# Designing a minibinder for a Streptomyces DUF4192 family protein

The target is a DUF4192 family protein from Streptomyces: MTIEVEARMRLIDVEIDRYDWSTFECGCGKTAAHLADDLRLLAEAQSREGARALRIDDHALIQSFPQEPAVPVAAVLMAALSGDLAVGARVVCLDLLLRLVDTDDEDSAETCQSIARQGLWGLYRDLWSNTHPDLVIYAYLVLRVIETDEERLRTYRDSGRIQLPDHLAD

The starting minibinder is: MDEKLQKKIKRMKRRADYDIFRVLELKKGKKPEEYEIEITVDIDDDDDLTFTLKVTYDDDDDEINVKAKVTDSDGEVIDEMEVVVN

The two are predicted to dock like this:
């Protein structure tokens, strides 16, 4: 008789299970039922390419317009970003979060921004990261949308620790 | 100016910054596709603003040029910015 090792639940697993994904109309024209598994795979992805191949953005957004699962996806992304992710997966999570907080639907965008603000200091941790330059840039881009204390963001940006492309340094 | 319109203009400018970064990230060392995006935004009864984003590539200097422009309904340029990336 073999005893299975107890699986540990991640924060992302709990957050995913808070939603009935089959009730959402997806950008692909079907329900979003598949997103629960795809989001788990995103958290496990070991490369940027592998994470992007899941095409989660195509289900949460059509261009700049949010689909019904957009807000739940933003919540799951914040749970994922609070945990351990390979650098490539983290970059894709931040990229998708950025698109969700800045959509053309103001109500959806404001809701996603409120969700992201609940994890504000995790975003500043990524901004302060030495792990990969793109991680720093994506964290900055998200913070520029969601941070309401502009002086705080400017202070961290101008600290001399982070490096941004010239067009973002203003 | 209407708060809704100001938010839309600010979002369009943030979108331009993101597009510039994605061009830099995805096409390092390759000639990017040239493109132009034009968005017209109504501001009141008699006037519109047009936002234009144009990406071009200079073969001679191996540079990417991004130009963002805001024009009024008469075609007068109210504001513009240009970013050159190598």
């Amino acid at each position: 008789m073999t005893i299975e090792v107890e699986a540990r639940m991640r924060l992302i697993d709990v957050e995913i299970d808070r939603y009935d994904w089959s009730t959402f109309e997806c950008g692909c024209g079907k329900t979003a039922a598949h997103l629960a598994d795809d989001l788990r795979l995103l958290a496990e992805a070991q490369s940027r390419e592998g994470a992007r191949a899941l095409r989660i953005d195509d289900h949460a957004l059509i261009q700049s317009f949010p689909q019904e699962p957009a807000v739940p996806v933003a919540a799951v992304l914040m749970a994922a970003l609070s945990g351990d992710l390979a650098v490539g997966a983290r970059v894709v999570c931040l990229d998708l979060l950025l698109r969700l907080v800045d959509t053309d639907d103001e109500d959806s965008a404001e809701t996603c921004q409120s969700i992201a603000r609940q994890g504000l200091w995790g975003l500043y941790r990524d901004l302060w990261s030495n792990t990969h330059p793109d991680l720093v840039i994506y964290a900055y881009l998200v913070l520029r949308v969601i941070e309401t204390d502009e002086e705080r963001l400017r202070t961290y940006r101008d600290s001399g620790r982070i490096q941004l492309p010239d067009h973002l340094a203003d | 100016m209407d708060e809704k319109l100001q938010k839309k203009i600010k979002r369009m400018k943030r979108r331009a910054d993101y597009d510039i970064f994605r061009v830099l990230e995805l096409k390092k060392g390759k000639k990017p596709e040239e493109y132009e995006i034009e968005i017209t935004v109504d501001i009141d009864d008699d006037d519109d603003l047009t936002f234009t984003l144009k990406v071009t590539y200079d073969d001679d200097d191996d540079e990417i040029n991004v130009k963002a422009k805001v024009t009024d309904s008469d075609g007068e340029v109210i504001d513009e910015m240009e970013v050159v990336v190598n």

Every structure and every change in binding described here is predicted, not measured.

## The end of the helix and the loop beyond

After E25V, is the binder predicted to hold the target more or less avidly? Less avidly, it seems. In the starting design, our first reference, Glu25 on the binder's helix forms salt bridges with target Arg48 and Arg52 and a hydrogen bond with Tyr138, despite lying near the target's like-charged Asp134. Valine can form none of these bonds, which probably explains the decline, although the variant cannot be placed reliably on the target.

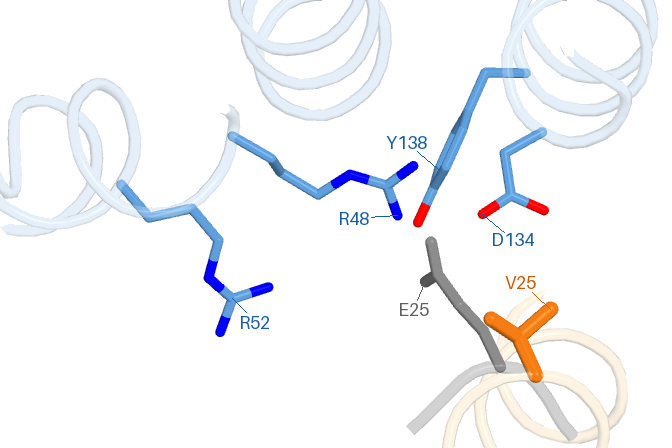
E25V beside target Arg48, Arg52, Asp134 and Tyr138, with the old side chain gray, the new one orange and target residues blue. Throughout, dashed lines are the polar contacts of just the one model drawn; the discussion ignores those that don't recur across predictions.

Would P32V be worth keeping? Not especially; predicted binding barely changes. Binder Pro32 lies in a loop with no lasting target contact, so there may be little to lose. The variant's placement is uncertain, and the reference stays.

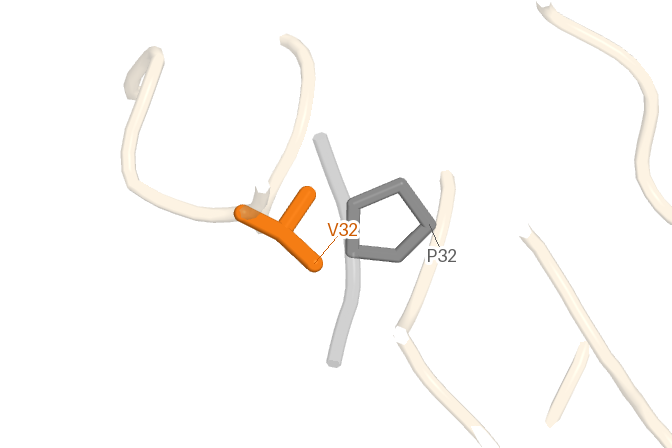
P32V laid onto the earlier design's pose, with no target residue close enough to draw.

## The fourth strand

Is M81K harmful or helpful to the modelled complex? Helpful, and it enters the reference. Binder Met81 has no stable contact, whereas Lys81 rests against target His167 and hydrogen-bonds to its backbone. Elsewhere, binder Lys10 gains a salt bridge with target Glu150. These gains seem to outweigh bringing a positive charge near target Arg144.

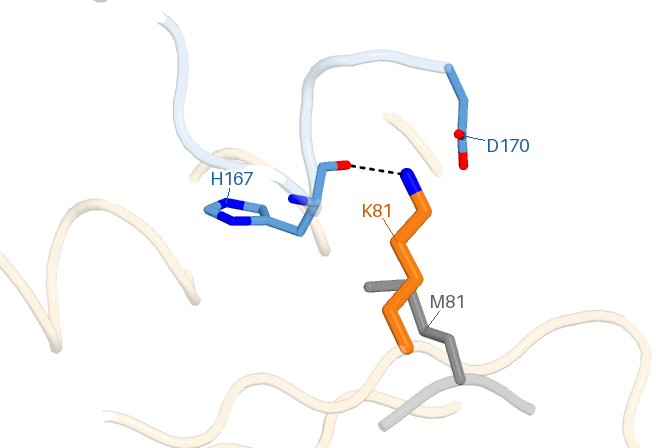
M81K near target His167 and Asp170, with the old binder laid onto the new pose.

## The binding face of the helix

Do R11E, I20Q and R22Y together raise, lower or preserve predicted binding? They lower it sharply. In the reference, binder Arg11 pairs with target Asp104 and Glu106, binder Ile20 leans on target His167, and binder Arg22 pairs with target Asp95. The variant has no trustworthy pose. Placing glutamate among acids while removing another salt bridge looks costly, but this round cannot apportion the blame.

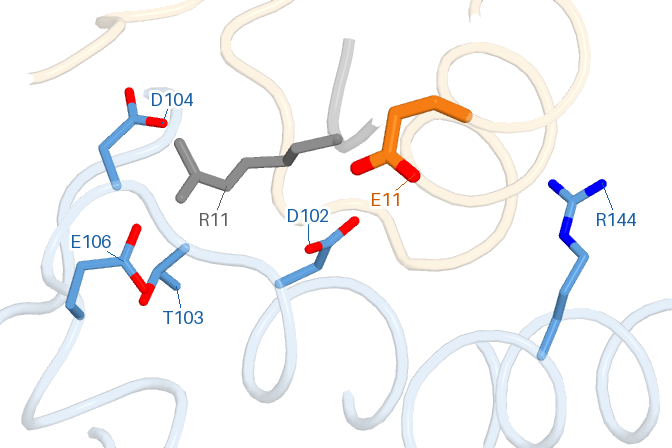
R11E laid onto the earlier pose, near target Asp102, Thr103, Asp104, Glu106 and Arg144.

With R14E, R15I and E25T, should we expect tighter or looser binding? Much looser. Binder Arg14 and Arg15 normally form salt bridges with target Asp102 and Asp104 respectively, while binder Glu25 engages the target's arginines. The substitutions reverse the first charge and erase the others. No dependable pose emerges, plausibly because charge matching fails at separate places along the helix.

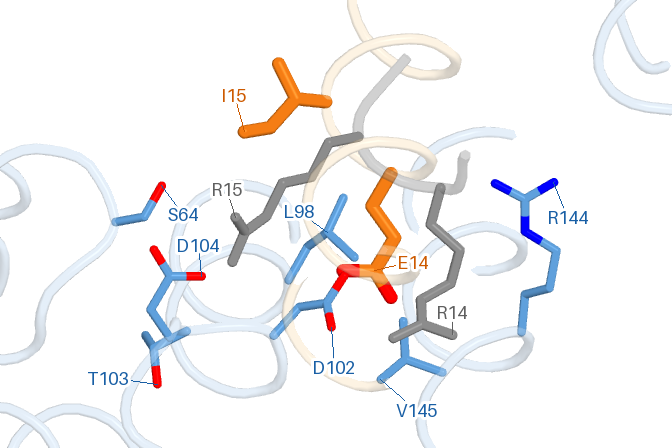
R14E and R15I laid onto the earlier pose, with target residues including Asp102, Asp104 and Val145.

If F21N, K28V and K81L were adopted, would they be worth keeping? No, computed binding declines. Binder Phe21 lies against target Asp134, Ile137 and Tyr138, and the binder's loop residue Lys28 only grazes that aspartate. Polar asparagine may suit this partly greasy surface poorly, and leucine cannot reproduce the side-chain hydrogen bond of binder Lys81. With the new pose unresolved, both explanations remain inferences.

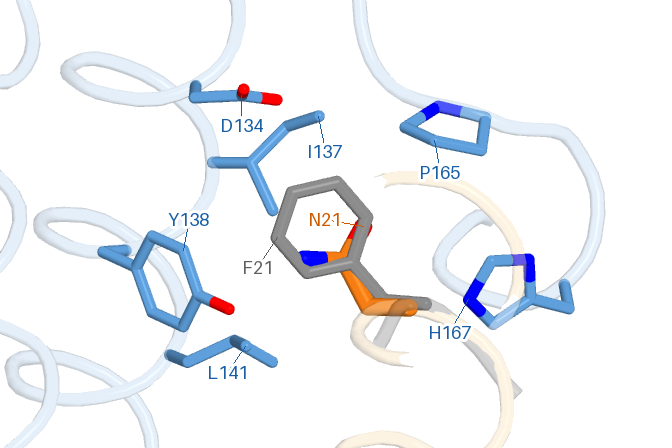
F21N with target residues including Asp134, Ile137 and Tyr138.

Is the combination of R14Y, R15Q, D17Y and F21H helpful or harmful? Very harmful, by prediction. Besides removing arginines that face target acids and making position 21 more polar, it replaces binder Asp17, which pairs with target Arg144 and touches His167 and Leu168. Lost salt bridges are a likely cause, though the variant's own contacts cannot be established.

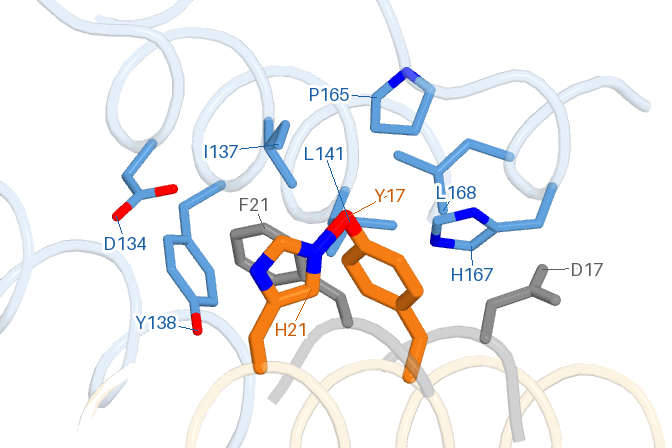
D17Y and F21H with target residues including Ile137, Tyr138, His167 and Leu168.

What do K7R, A16I, F21V and D72N do to predicted binding? They raise it, and all four join Lys81 in the reference. Binder Val21 still meets target Ile137 and Tyr138, suggesting that a small hydrophobic side chain suffices, and binder Tyr18 now also touches that tyrosine. Binder Arg7 keeps the salt bridge to target Glu106 but not to Glu110, and binder Lys10 loses its own. Neither Ile16 in the binder's helix nor Asn72 in its third strand makes a lasting target contact. The contacts do not clearly explain the gain.

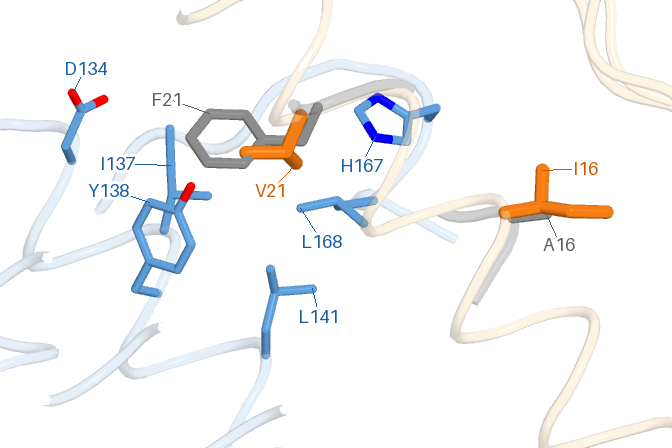
F21V and A16I with target residues including Ile137, Tyr138 and Leu141.

After R15L, I20G, E36I and D59P, is the modelled grip stronger or weaker? Far weaker, with no reliable pose. Leucine cannot supply the bonds from binder Arg15 to target Asp104 and the backbone of Asp102. Glycine removes the side chain resting on target His167 and may loosen the helix. Binder Glu36, in the first strand, and Asp59, in a loop, have no regular target contacts, but replacing them could affect the fold.

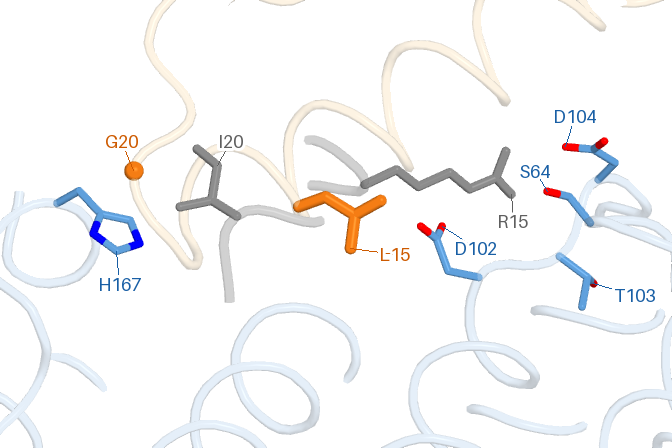
R15L and I20G with target residues including Asp102, Asp104 and His167.

Would R15N, I20V, R22K and E25R be worth adopting together? No, predicted binding falls steeply, and the pose is uncertain. The substitutions at binder positions 20 and 22 are chemically mild. Stronger suspects are the lost charge at position 15 and the new binder Arg25, which would face target Arg48 and Arg52 and turn attraction into repulsion.

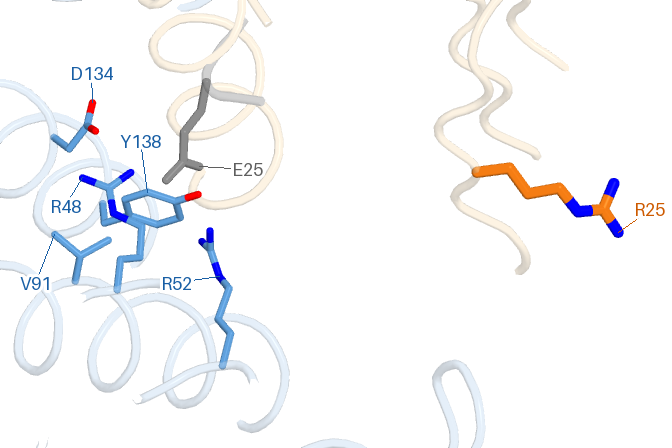
E25R laid onto the earlier pose, with target residues including Arg48, Arg52 and Tyr138.

Do R11F, R22K and T52I harm or help the predicted complex? Neither; they are roughly neutral, and the reference stands. Binder Phe11 still touches target Asp102 but gives up the salt bridges to Asp104 and Glu106, and binder Arg15 loses its bonds too. Perhaps in compensation, binder Lys8 picks up target Asp104. Binder Lys22 keeps the bridge to target Asp95 and adds a hydrogen bond to Tyr138, while binder Ile52, in the second strand, stays out of the interface.

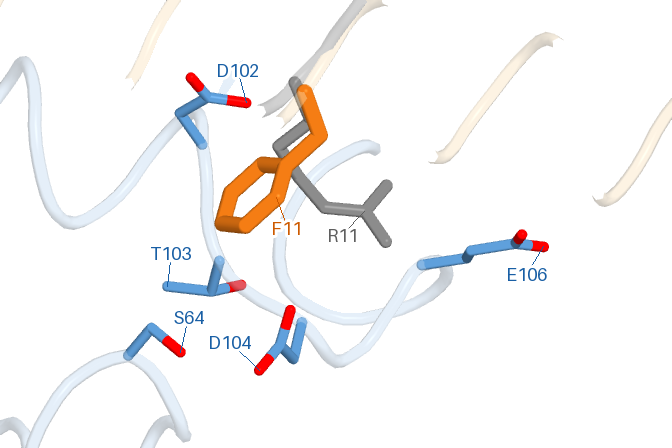
R11F with target residues including Asp102, Asp104 and Glu106.

Does E25A alone raise, lower or preserve computed binding? It lowers it. Alanine keeps none of the glutamate's bonds to target Arg48, Arg52 and Tyr138, and the bridge from binder Arg22 to target Asp95 also disappears. Taken with E25V, this suggests that the acidic group itself matters.

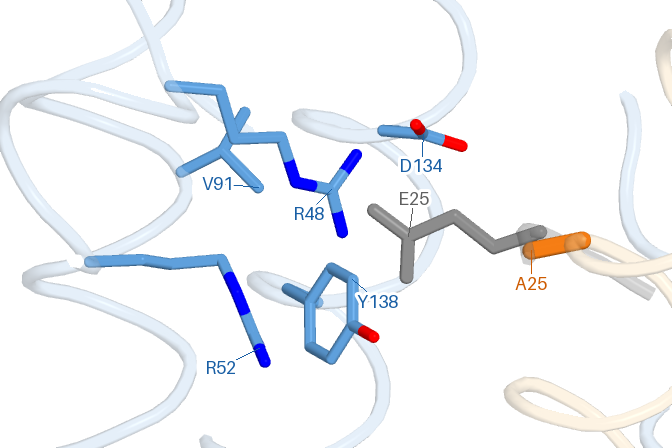
E25A with target residues including Arg48, Arg52 and Tyr138.

After R7E, R11L, R22Q and K28E, is binding expected to be more or less avid? Less avid. Binder Glu7 lets go of target Glu106, binder Leu11 retains only its contact with target Asp102, and binder Gln22 trades the bridge to target Asp95 for a hydrogen bond to Tyr138. Position 28 is unengaged before and after. Stripping so much positive charge from opposite an acidic surface probably accounts for the decline.

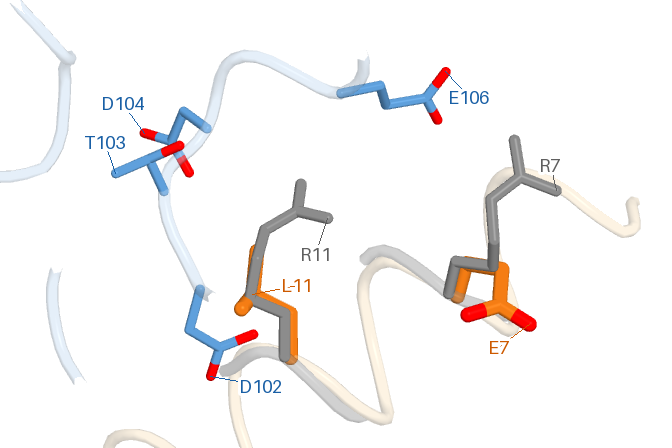
R11L and R7E near target Asp102, Thr103, Asp104 and Glu106.

Would Y18V be worth keeping? No, modelled binding declines with it. Binder Tyr18 hydrogen-bonds to target Asp95 and nestles against Leu98, Arg99 and Tyr138. Valine reaches only target Leu98 and Leu141, so this site seems to reward the tyrosine's broad ring, its hydroxyl or both.

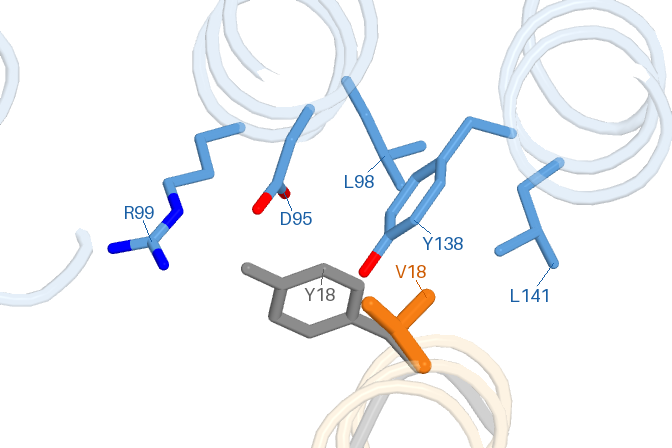
Y18V among target Asp95, Leu98, Arg99, Tyr138 and Leu141.

## The flank of the helix and the strands

Are M12L, V41S and D48S harmful or helpful to the complex? Very helpful, by prediction, and they enter the reference. Binder Met12 only brushes target Asp104, and Leu12 has no persistent contact. Neither do positions 41 and 48, in the binder's first and second strands, before or after. Elsewhere, binder Lys8 gains a bridge to target Asp104, and binder Arg7 and Lys81 settle against target Glu106 and His167 respectively. Binder Arg15 loses its bonds, and binder Arg11 its bridge to target Glu106. These exchanges do not explain so large a gain; an effect on the fold is possible, but no single substitution can be credited.

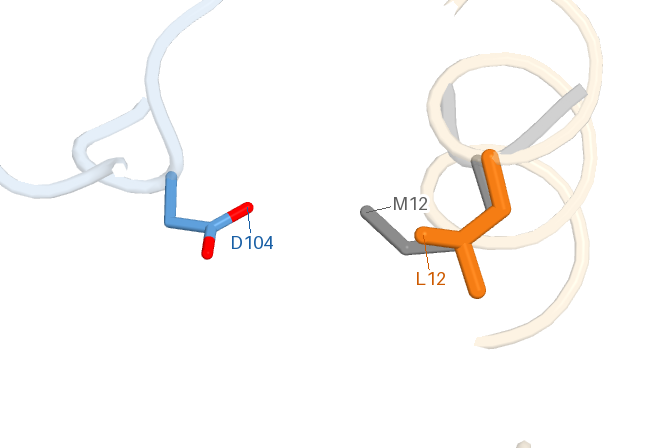
M12L beside target Asp104.

## The whole interface

The best design carries K7R, M12L, A16I, F21V, V41S, D48S, D72N and M81K. It has a confidently modelled interface and is predicted to bind far better than the start: MDEKLQRKIKRLKRRIDYDIVRVLELKKGKKPEEYEIEITSDIDDDDSLTFTLKVTYDDDDDEINVKAKVTNSDGEVIDEKEVVVN

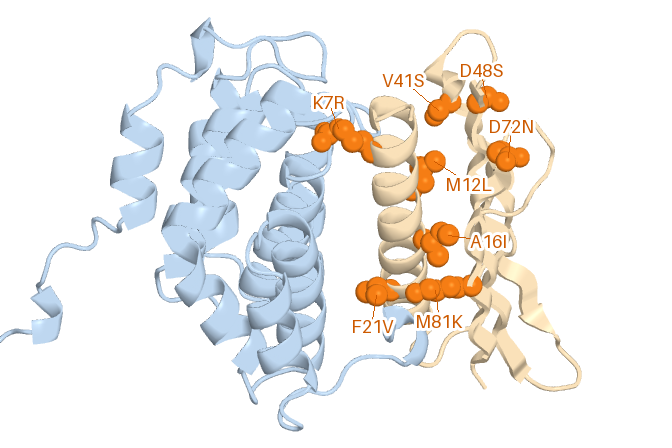
The final complex, with the target pale blue, the binder pale orange and side chains that differ from the start as orange spheres.

The predictions favor a helix whose charges complement the target's. Positive side chains at binder positions 7, 8, 11 and 14 face target Asp102, Asp104 and Glu106, while arginine or lysine at 22 meets target Asp95. Acids at binder positions 17 and 25 answer target Arg144 and the Arg48–Arg52 pair. Between these charges, the models favor tyrosine at 18 and a hydrophobic residue at 21, with binder Ile20, Lys81 and Val83 gathered around target His167.

The clearest evidence, from single substitutions, supports binder Tyr18, Glu25 and Lys81. The predictions argue against neutralizing position 25, shrinking 18, reversing paired charges or removing several arginines at once. Binder Arg15 also deserves caution: it has no steady contact in the final model, yet every combination replacing it is predicted to bind far worse.